# Mutating a nanobody against a DUF4440 protein

A phenylalanine on one of the target's strands met four side chains of the starting nanobody, and two glutamates lay on a nearby strand. The target was a DUF4440 domain-containing protein from Gammaproteobacteria.

Target sequence: MHTTYKLSALLYTLLLFAALPAEAQSSDDEVAVWAMVEQQWRAEKRGDKDWVDELLSADFVGWPTDSPAPRNKASTRLWNEFNSRQSELLEFELYPQAIVIHGDMAVVHYLYTAANKVKGGDVEFSSGRYSDILVRSDNGWRFVAWHGGNDK

Starting nanobody: QVQLAESGGGLVQAGGSLRLSCAASGRNILPLQEGWFRQAPGKERDFVAGILMGSGKIYYADSVKGRFTITRDNYKNTLYLQMDSLKPEDTAVYYCKGVFYLYEERRIAYVWGQGTLVTVSS

Co-folded model of the target and the binder:
Amino acid sequence: MHTTYKLSALLYTLLLFAALPAEAQSSDDEVAVWAMVEQQWRAEKRGDKDWVDELLSADFVGWPTDSPAPRNKASTRLWNEFNSRQSELLEFELYPQAIVIHGDMAVVHYLYTAANKVKGGDVEFSSGRYSDILVRSDNGWRFVAWHGGNDK
Amino acid sequence: QVQLAESGGGLVQAGGSLRLSCAASGRNILPLQEGWFRQAPGKERDFVAGILMGSGKIYYADSVKGRFTITRDNYKNTLYLQMDSLKPEDTAVYYCKGVFYLYEERRIAYVWGQGTLVTVSS
């Protein structure tokens, strides 16, 4: 009698703590992935030197529209260093359009606006779009690819 | 679709003032960026002043800082440029530019006005 009741109570308790709905888990991943996109833009605005190494996977390859060829992680680091000496990102605004979570991979499509202070020049306004691809790693989400840039 | 129309240009003496207006028309649009540019004869189009609409942050070209003031009336979808202490070197065609998100088309549109001439006599 007591053994049957204890088993029934255990099963009832397990059902009450059943896994969150898939929608709720997907929503948490969407929030985390979007936070990564925001973190990358904030790090660039602050002029952080380490964000390429911290946020990009070792096998990262991106393709900005103003580049004639894709850029791996090392090339992206060098271009980030060069660009930070040529201009300062003063402000940005990001507008998510779609976030797709597919297991341990995510795709983020978004629009942006930005203002840059060009060295020896005036403020330049820009806007455009990016598609970012991220993968889940031991330390959270990391960028593995992106494509985009100014629409002009 | 969205259109921009500038007004308020004209002839003014050095030291005088003008106020430019830029009215945006269109349905289901979200302004993302707006600004004023100018083009003097034989020169490229130069940035004058601009607003990032999300943060409300405003930026000016160094040559107009302290003399020009950009403002916006969000109910009228109208951008303004108050130009004070005008100088002959401010003579140019003034253009407004807007960057808008179009909800129905789900895209960004880049729109220039037709321009309004400002002439500052010495």

All structures and outcomes here were computed, and none was confirmed by experiment. Numbering is sequential along each chain and follows no antibody scheme.

Binder Q33, F47, L52 and Y59 surrounded that phenylalanine, target F125. The binder's CDR2 loop hydrogen-bonded to target E93, while CDR3 reached target L111, S127 and D151. Each trial mutated the baseline, meaning the best design so far. Residues below belong to the binder unless marked as the target's.

## Trial 1: G50I/M53K/S55Y

In CDR2, G50 grazed target F125, M53 grazed target E93, and S55 bonded to that glutamate through both backbone and side chain. Introducing G50I/M53K/S55Y was predicted to lower binding sharply. No reliable pose emerged. Losing the serine hydroxyl or crowding position 50 could each have been responsible.

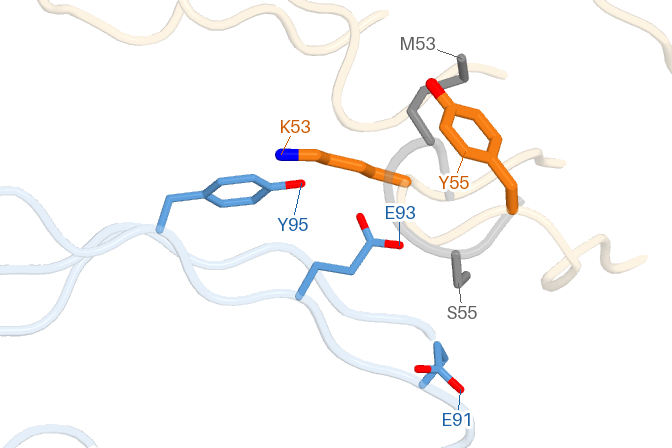
S55Y and M53K laid onto the earlier pose by target E91, E93 and Y95, with old side chains gray, new ones orange and target residues blue. These views use one predicted model apiece and draw its polar contacts as dashes; the text follows the consensus of the predictions, so the two can differ.

## Trial 2: L52R/S55R/Y59M

Besides S55, these mutations replaced L52, which rested on target E91, A114 and F125, and Y59, which covered target L90, A115, V123 and F125. The variant's modelled affinity was far below the baseline's, and it could not be placed with confidence. Arginines can pair with glutamates, but any such attraction apparently failed to make up for the original packing and hydrogen bonds.

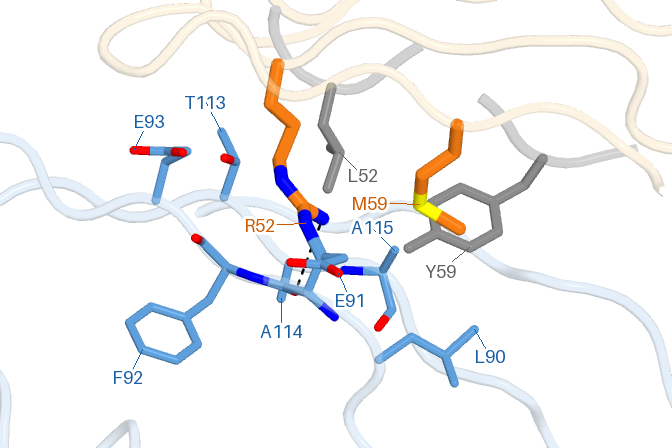
L52R and Y59M with target L90, E91, E93, A114 and A115.

## Trial 3: E34M/I108S/Y110H

E34 in CDR1 brushed target F125. In CDR3, I108 leaned on target L111, while Y110 bonded to target S127 and D151 and lay against target K152. In the model, the mutations left the binder better at binding, and this variant became the baseline.

H110 kept a bond to target S127 and contact with target D151. M34 and S108 made only light contacts, and Q33 lost two bonds to the target backbone, so the contacts did not explain the gain. Removing a negative charge near a partly acidic surface may have helped.

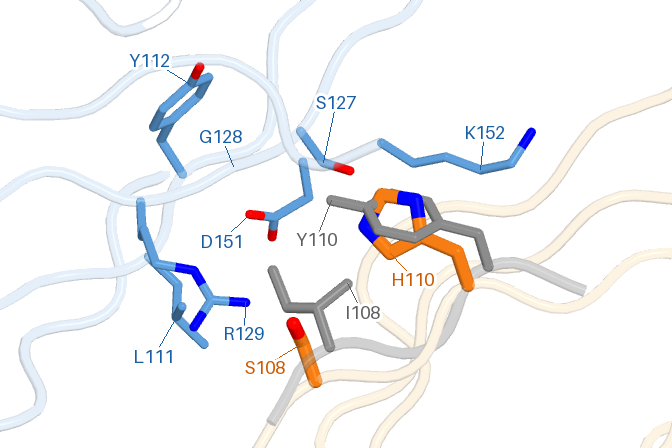
Y110H and I108S with target L111, S127, R129, D151 and K152.

## Trial 4: L30R/M53I

L30 in CDR1 had no lasting target contact, and M53 only skimmed target E93. Introducing L30R/M53I left predicted binding about the same, so the baseline stayed. R30 settled against target Y95, I53 remained peripheral, and K57 lost a salt bridge to target E91. The gain and loss may have cancelled.

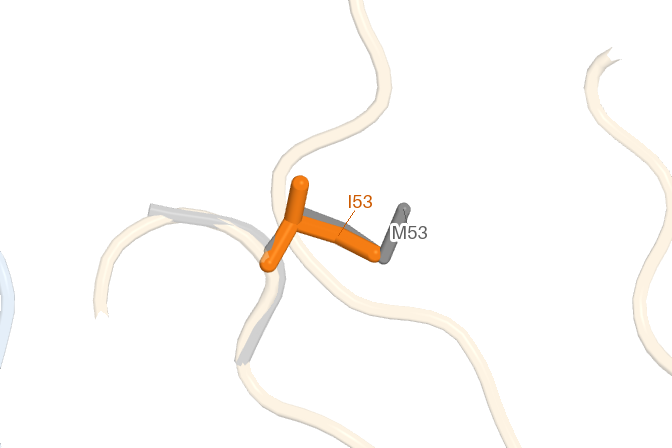
M53I, with no target residue near enough to draw.

## Trial 5: Q33F/M34F

Q33 lay against target T113 and F125, and its CDR1 neighbour M34 just reached the latter. Computed affinity was much lower with the two phenylalanines. There was no trustworthy pose to inspect, but adjacent aromatic rings may have been too bulky for this central location.

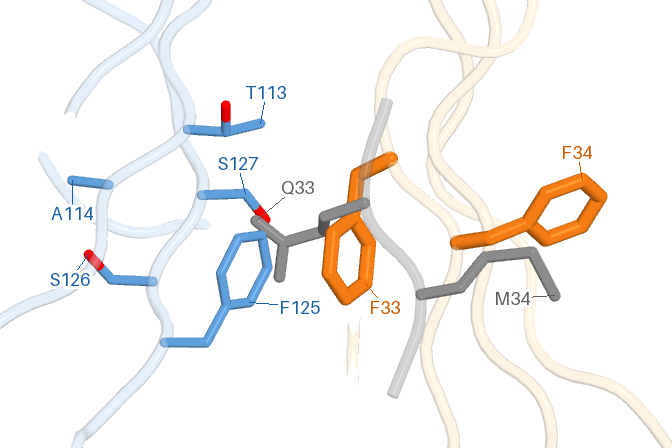
Q33F and M34F with target T113, A114, F125 and S126.

## Trial 6: M53A/G54R/H110E

M53 brushed target E93, G54 bonded to it through the backbone, and H110 engaged target S127 and D151. In the model, the mutations left the binder worse at binding.

R54 kept the backbone bond and added packing against target E93 and Y95. E110, however, lost the histidine's hydrogen bond and packing, and K57 came close to the like-charged target K45. Placing a carboxylate near target D151 was a plausible cost, though it was not tested alone.

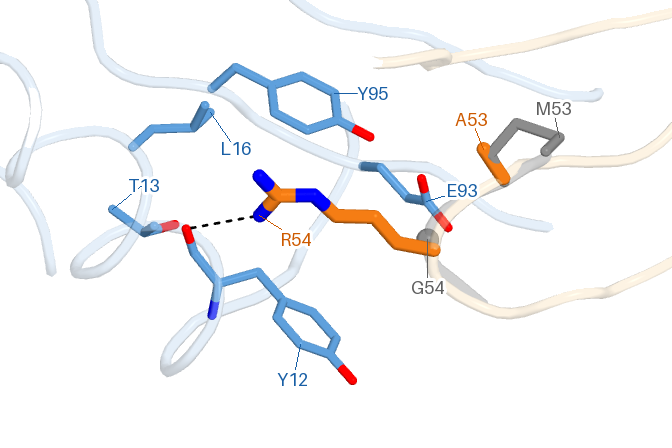
G54R and M53A by target E93 and Y95, with the old binder laid onto the new pose.

## Trial 7: Q33V/Y101Q

Q33 sat against target T113 and F125, while Y101 in CDR3 bonded to target Q97 and rested on target L111. Introducing Q33V/Y101Q was predicted to lower binding. V33 and Q101 kept much of the packing, but the bond to target Q97 disappeared, as did the salt bridge from K57 to target E91. These polar losses may have accounted for the decline.

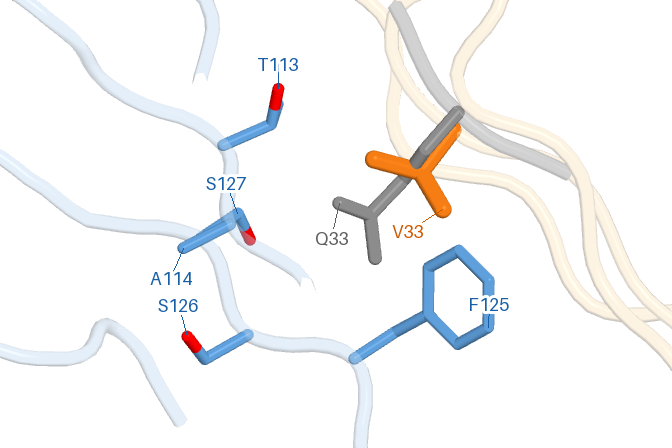
Q33V with target T113, A114, F125 and S126.

## Trial 8: N28G/G54K

N28 in CDR1 made no persistent contact, and G54 offered target E93 a backbone hydrogen bond. The variant's modelled affinity was higher, and it became the baseline.

K54 preserved that bond and laid its side chain along target E93 and Y95. A long, positive side chain suits a glutamate beside an aromatic ring, although N28G may also have contributed. Arginine had made similar contacts in trial 6, suggesting that its companion mutations caused that loss.

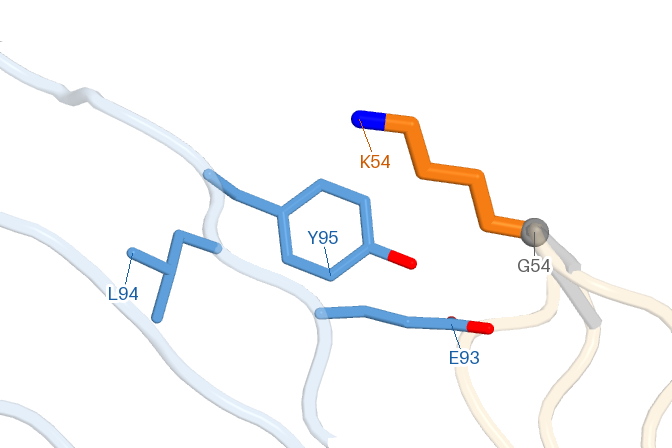
G54K with target E93, L94 and Y95.

## Trial 9: L30R/M53I/I58T

Neither L30 nor the CDR2 residue I58 held a steady contact, and M53 grazed target E93. In the model, this combination weakened binding. R30 met target Y95 and K54 gained a bond to the backbone of target L94, but D62 lost its bond to target D122 and H110 stopped packing against target D151. Losses elsewhere in the interface seemingly outweighed the local gains.

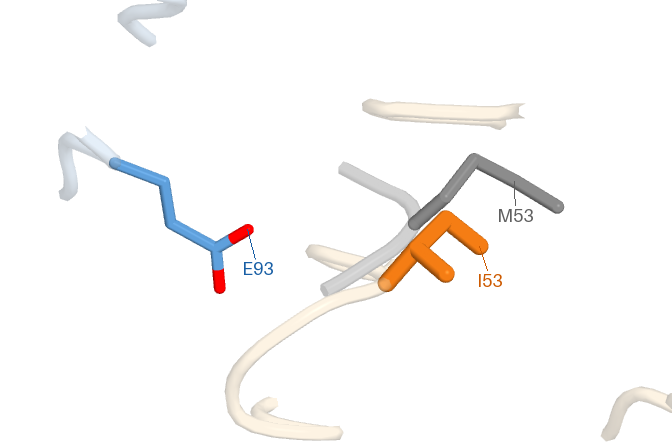
M53I beside target E93.

## Trial 10: L30R/A109G

L30 and the CDR3 residue A109 both lacked stable target contacts. Introducing L30R/A109G lowered predicted binding. R30 only brushed target Y95 and G109 gained no partner, so the contacts offered no clear explanation.

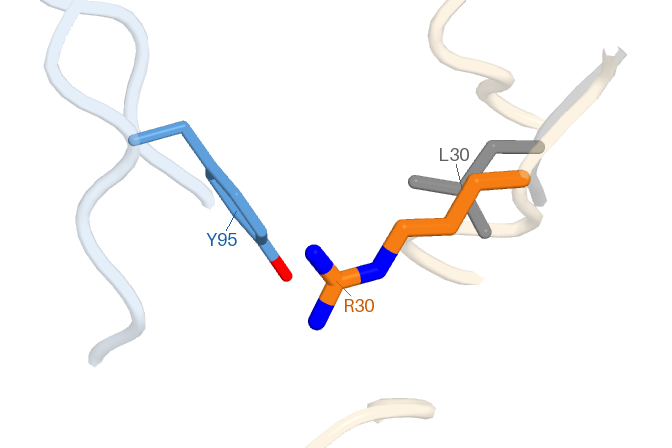
L30R beside target Y95.

## Trial 11: I51N/Y59R/Y101H

In CDR2, I51 skimmed target F125 and Y59 covered target L90, A115, V123 and F125. Y101 rested on target L111. The variant's computed affinity was lower than the baseline's.

The pose shifted, with R59 retaining only target L90, N51 and H101 holding no steady contact, and F47 leaving target F125. A few contacts formed elsewhere, but the more polar replacements probably covered the hydrophobic surface less well.

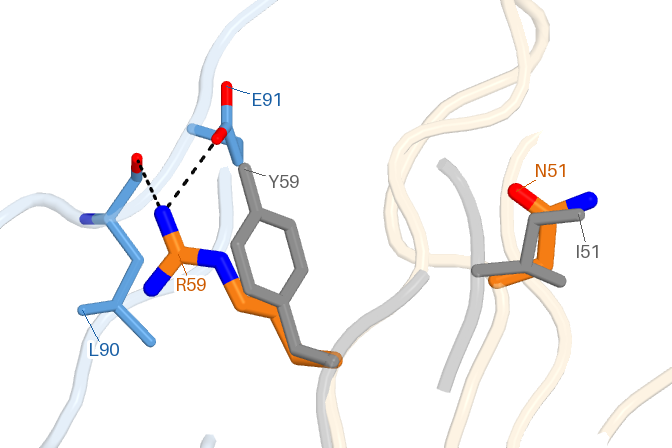
Y59R and I51N by target L90 and E91, with the old binder laid onto the new pose.

## Trial 12: L30R/M53I/A109G

Of the three original residues, only M53 reached the target, lightly, at its E93. In the model, the mutations left the binder worse at binding. R30 and I53 made glancing contacts with target Y95 and E93 respectively, and G109 made none, leaving the decline unexplained.

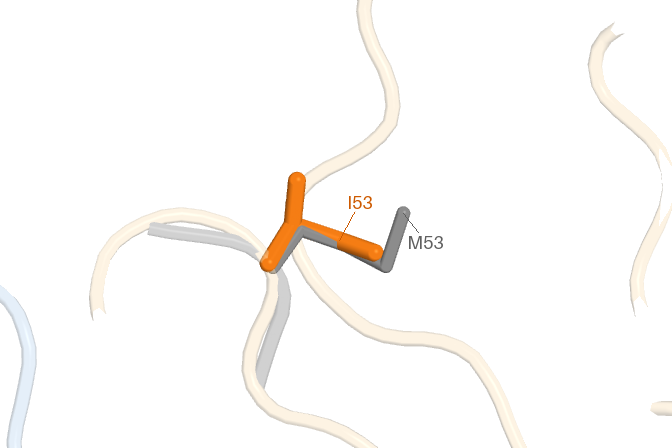
M53I, with no target residue within drawing distance.

## Trial 13: L52R/S55T/G56S

In CDR2, L52 lay against target E91 and F125, S55 bonded twice to target E93, and G56 grazed that glutamate. Introducing L52R/S55T/G56S was predicted to reduce binding.

R52 formed a salt bridge with target E93 and a hydrogen bond to target T113. However, positions 54 and 55 lost their bonds to the glutamate, and F47 came away from target V123 and F125. The new charge pair appeared to be a poor substitute for that network.

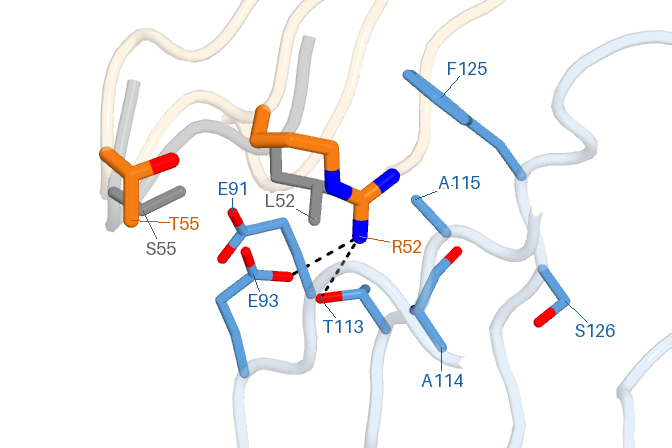
L52R and S55T with target E91, E93, T113 and F125.

## Trial 14: L30R/I58T

Neither L30 nor I58 consistently touched the target. The variant's modelled affinity was lower than the baseline's. R30 rested on target Y95 and T58 found no partner, which did not explain the drop. One possibility was that R30 competed with K54 near that tyrosine, since its only neutral result came before G54K.

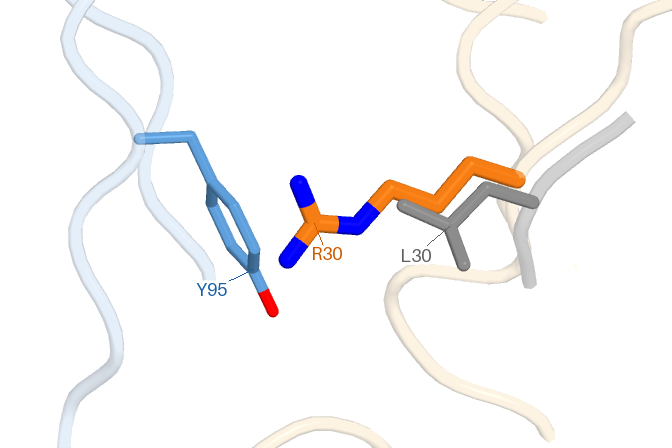
L30R with target Y95.

## Trial 15: L32Y/S55V/Y59H

L32 in CDR1 leaned on target Y95, S55 held target E93, and Y59 spanned the hydrophobic patch around target F125. In the model, the mutations left the binder far worse at binding.

Y32 extended its packing to target L111 and T113, but V55 had no hydroxyl to offer the glutamate and H59 kept only target L90. D62 also lost its links to target K117 and D122. Weakening two CDR2 anchors together was a likely cause.

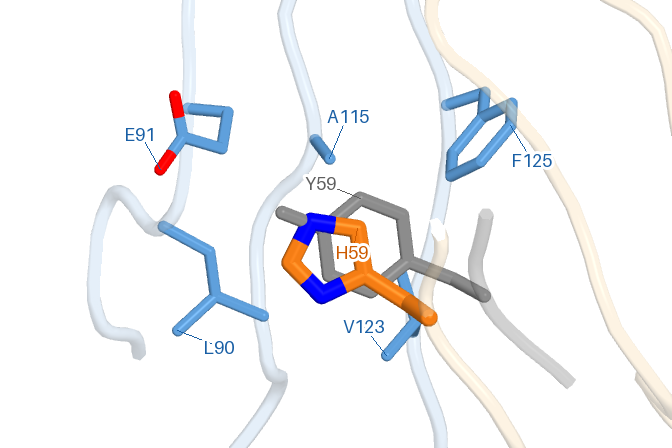
Y59H with target L90, A115, V123 and F125.

## Trial 16: G50Y/I51S/S55L

G50 and I51 lightly touched target F125, and S55 bonded to target E93. Introducing G50Y/I51S/S55L lowered predicted binding greatly, and no dependable pose was found. As in trial 1, bulk at position 50 came with loss of the hydroxyl at 55, so these suspected costs could not be separated.

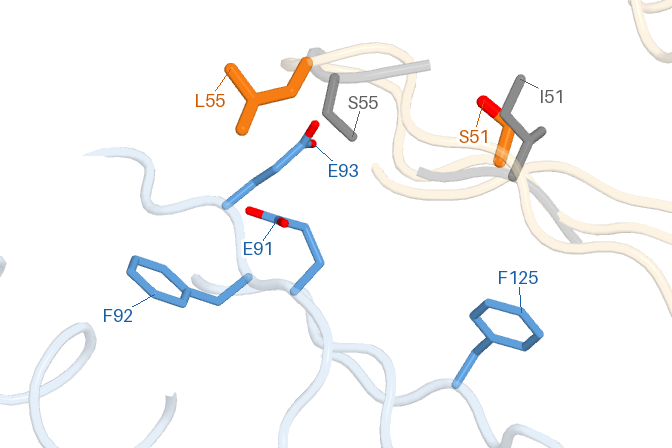
S55L and I51S with target E91, F92, E93 and F125.

## Trial 17: I58T/A109G

I58 in CDR2 and A109 in CDR3 had no lasting target contacts. The variant's computed affinity was far higher, and it became the baseline.

Neither new residue held the target directly, but the pose shifted. The L32 backbone bonded to target Y95, and Q33 bonded to target T113 and the backbone of target A114. Meanwhile, L52 left target F125 and Y59 left target L90 and V123. The mutations may have let the loops settle differently. Each had previously appeared only alongside L30R, so either that arginine masked a benefit or the two were needed together.

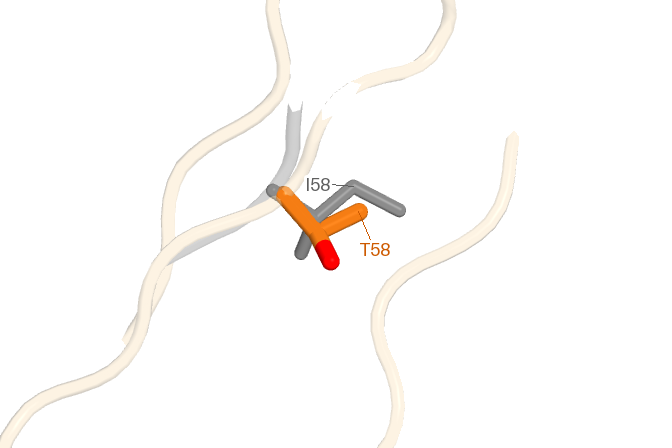
I58T, with the old binder laid onto the new pose and no target residue near enough to draw.

## The design carrying N28G/E34M/G54K/I58T/I108S/A109G/Y110H

The best design combined the mutations of trials 3, 8 and 17. It had a confidently modelled interface and was predicted to bind far better than the starting nanobody.

Final sequence: QVQLAESGGGLVQAGGSLRLSCAASGRGILPLQMGWFRQAPGKERDFVAGILMKSGKTYYADSVKGRFTITRDNYKNTLYLQMDSLKPEDTAVYYCKGVFYLYEERRSGHVWGQGTLVTVSS

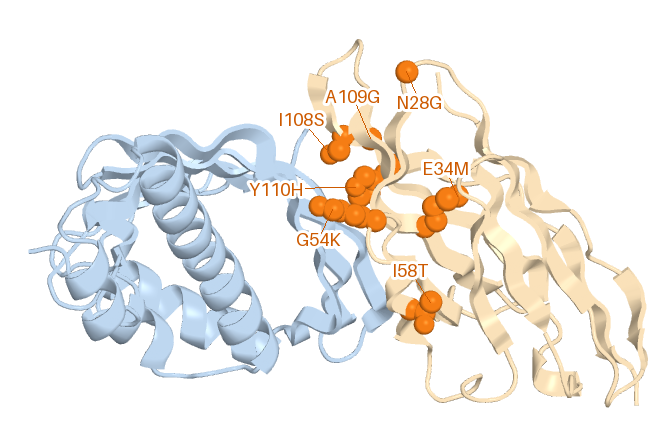
The whole final complex, with the target pale blue, the binder pale orange and the mutated side chains as orange spheres.

## What the predictions favored

At the centre, the predictions favored enclosing target F125 with the aromatic F37, F47 and Y59, helped by Q33, K97, V99 and H110. Glutamine at 33 supplied both packing and hydrogen bonds, while L32 and Y101 covered target Y95 and L111.

Along the acidic strand, the favored arrangement was leucine at 52, lysine at 54 and a small hydroxyl side chain at 55, with the last two making backbone bonds to target E93. Salt bridges joined K57 to target E91 and R45 to target D122. In CDR3, the polar S108 and H110 bonded to target S127, and S108 also bonded to target D151. Threonine at 58 and glycine at 109 were favored as a pair despite making no steady contact.

The predictions disfavored variants that replaced Q33, S55, Y59 or Y101, added bulk at 50, or put arginine at 52 or glutamate at 110. The same held for arginine at 30 once K54 was present. Every trial combined mutations, so these single-position preferences remained inferences, with the most repeated support at the interface for keeping serine at 55 and tyrosine at 59.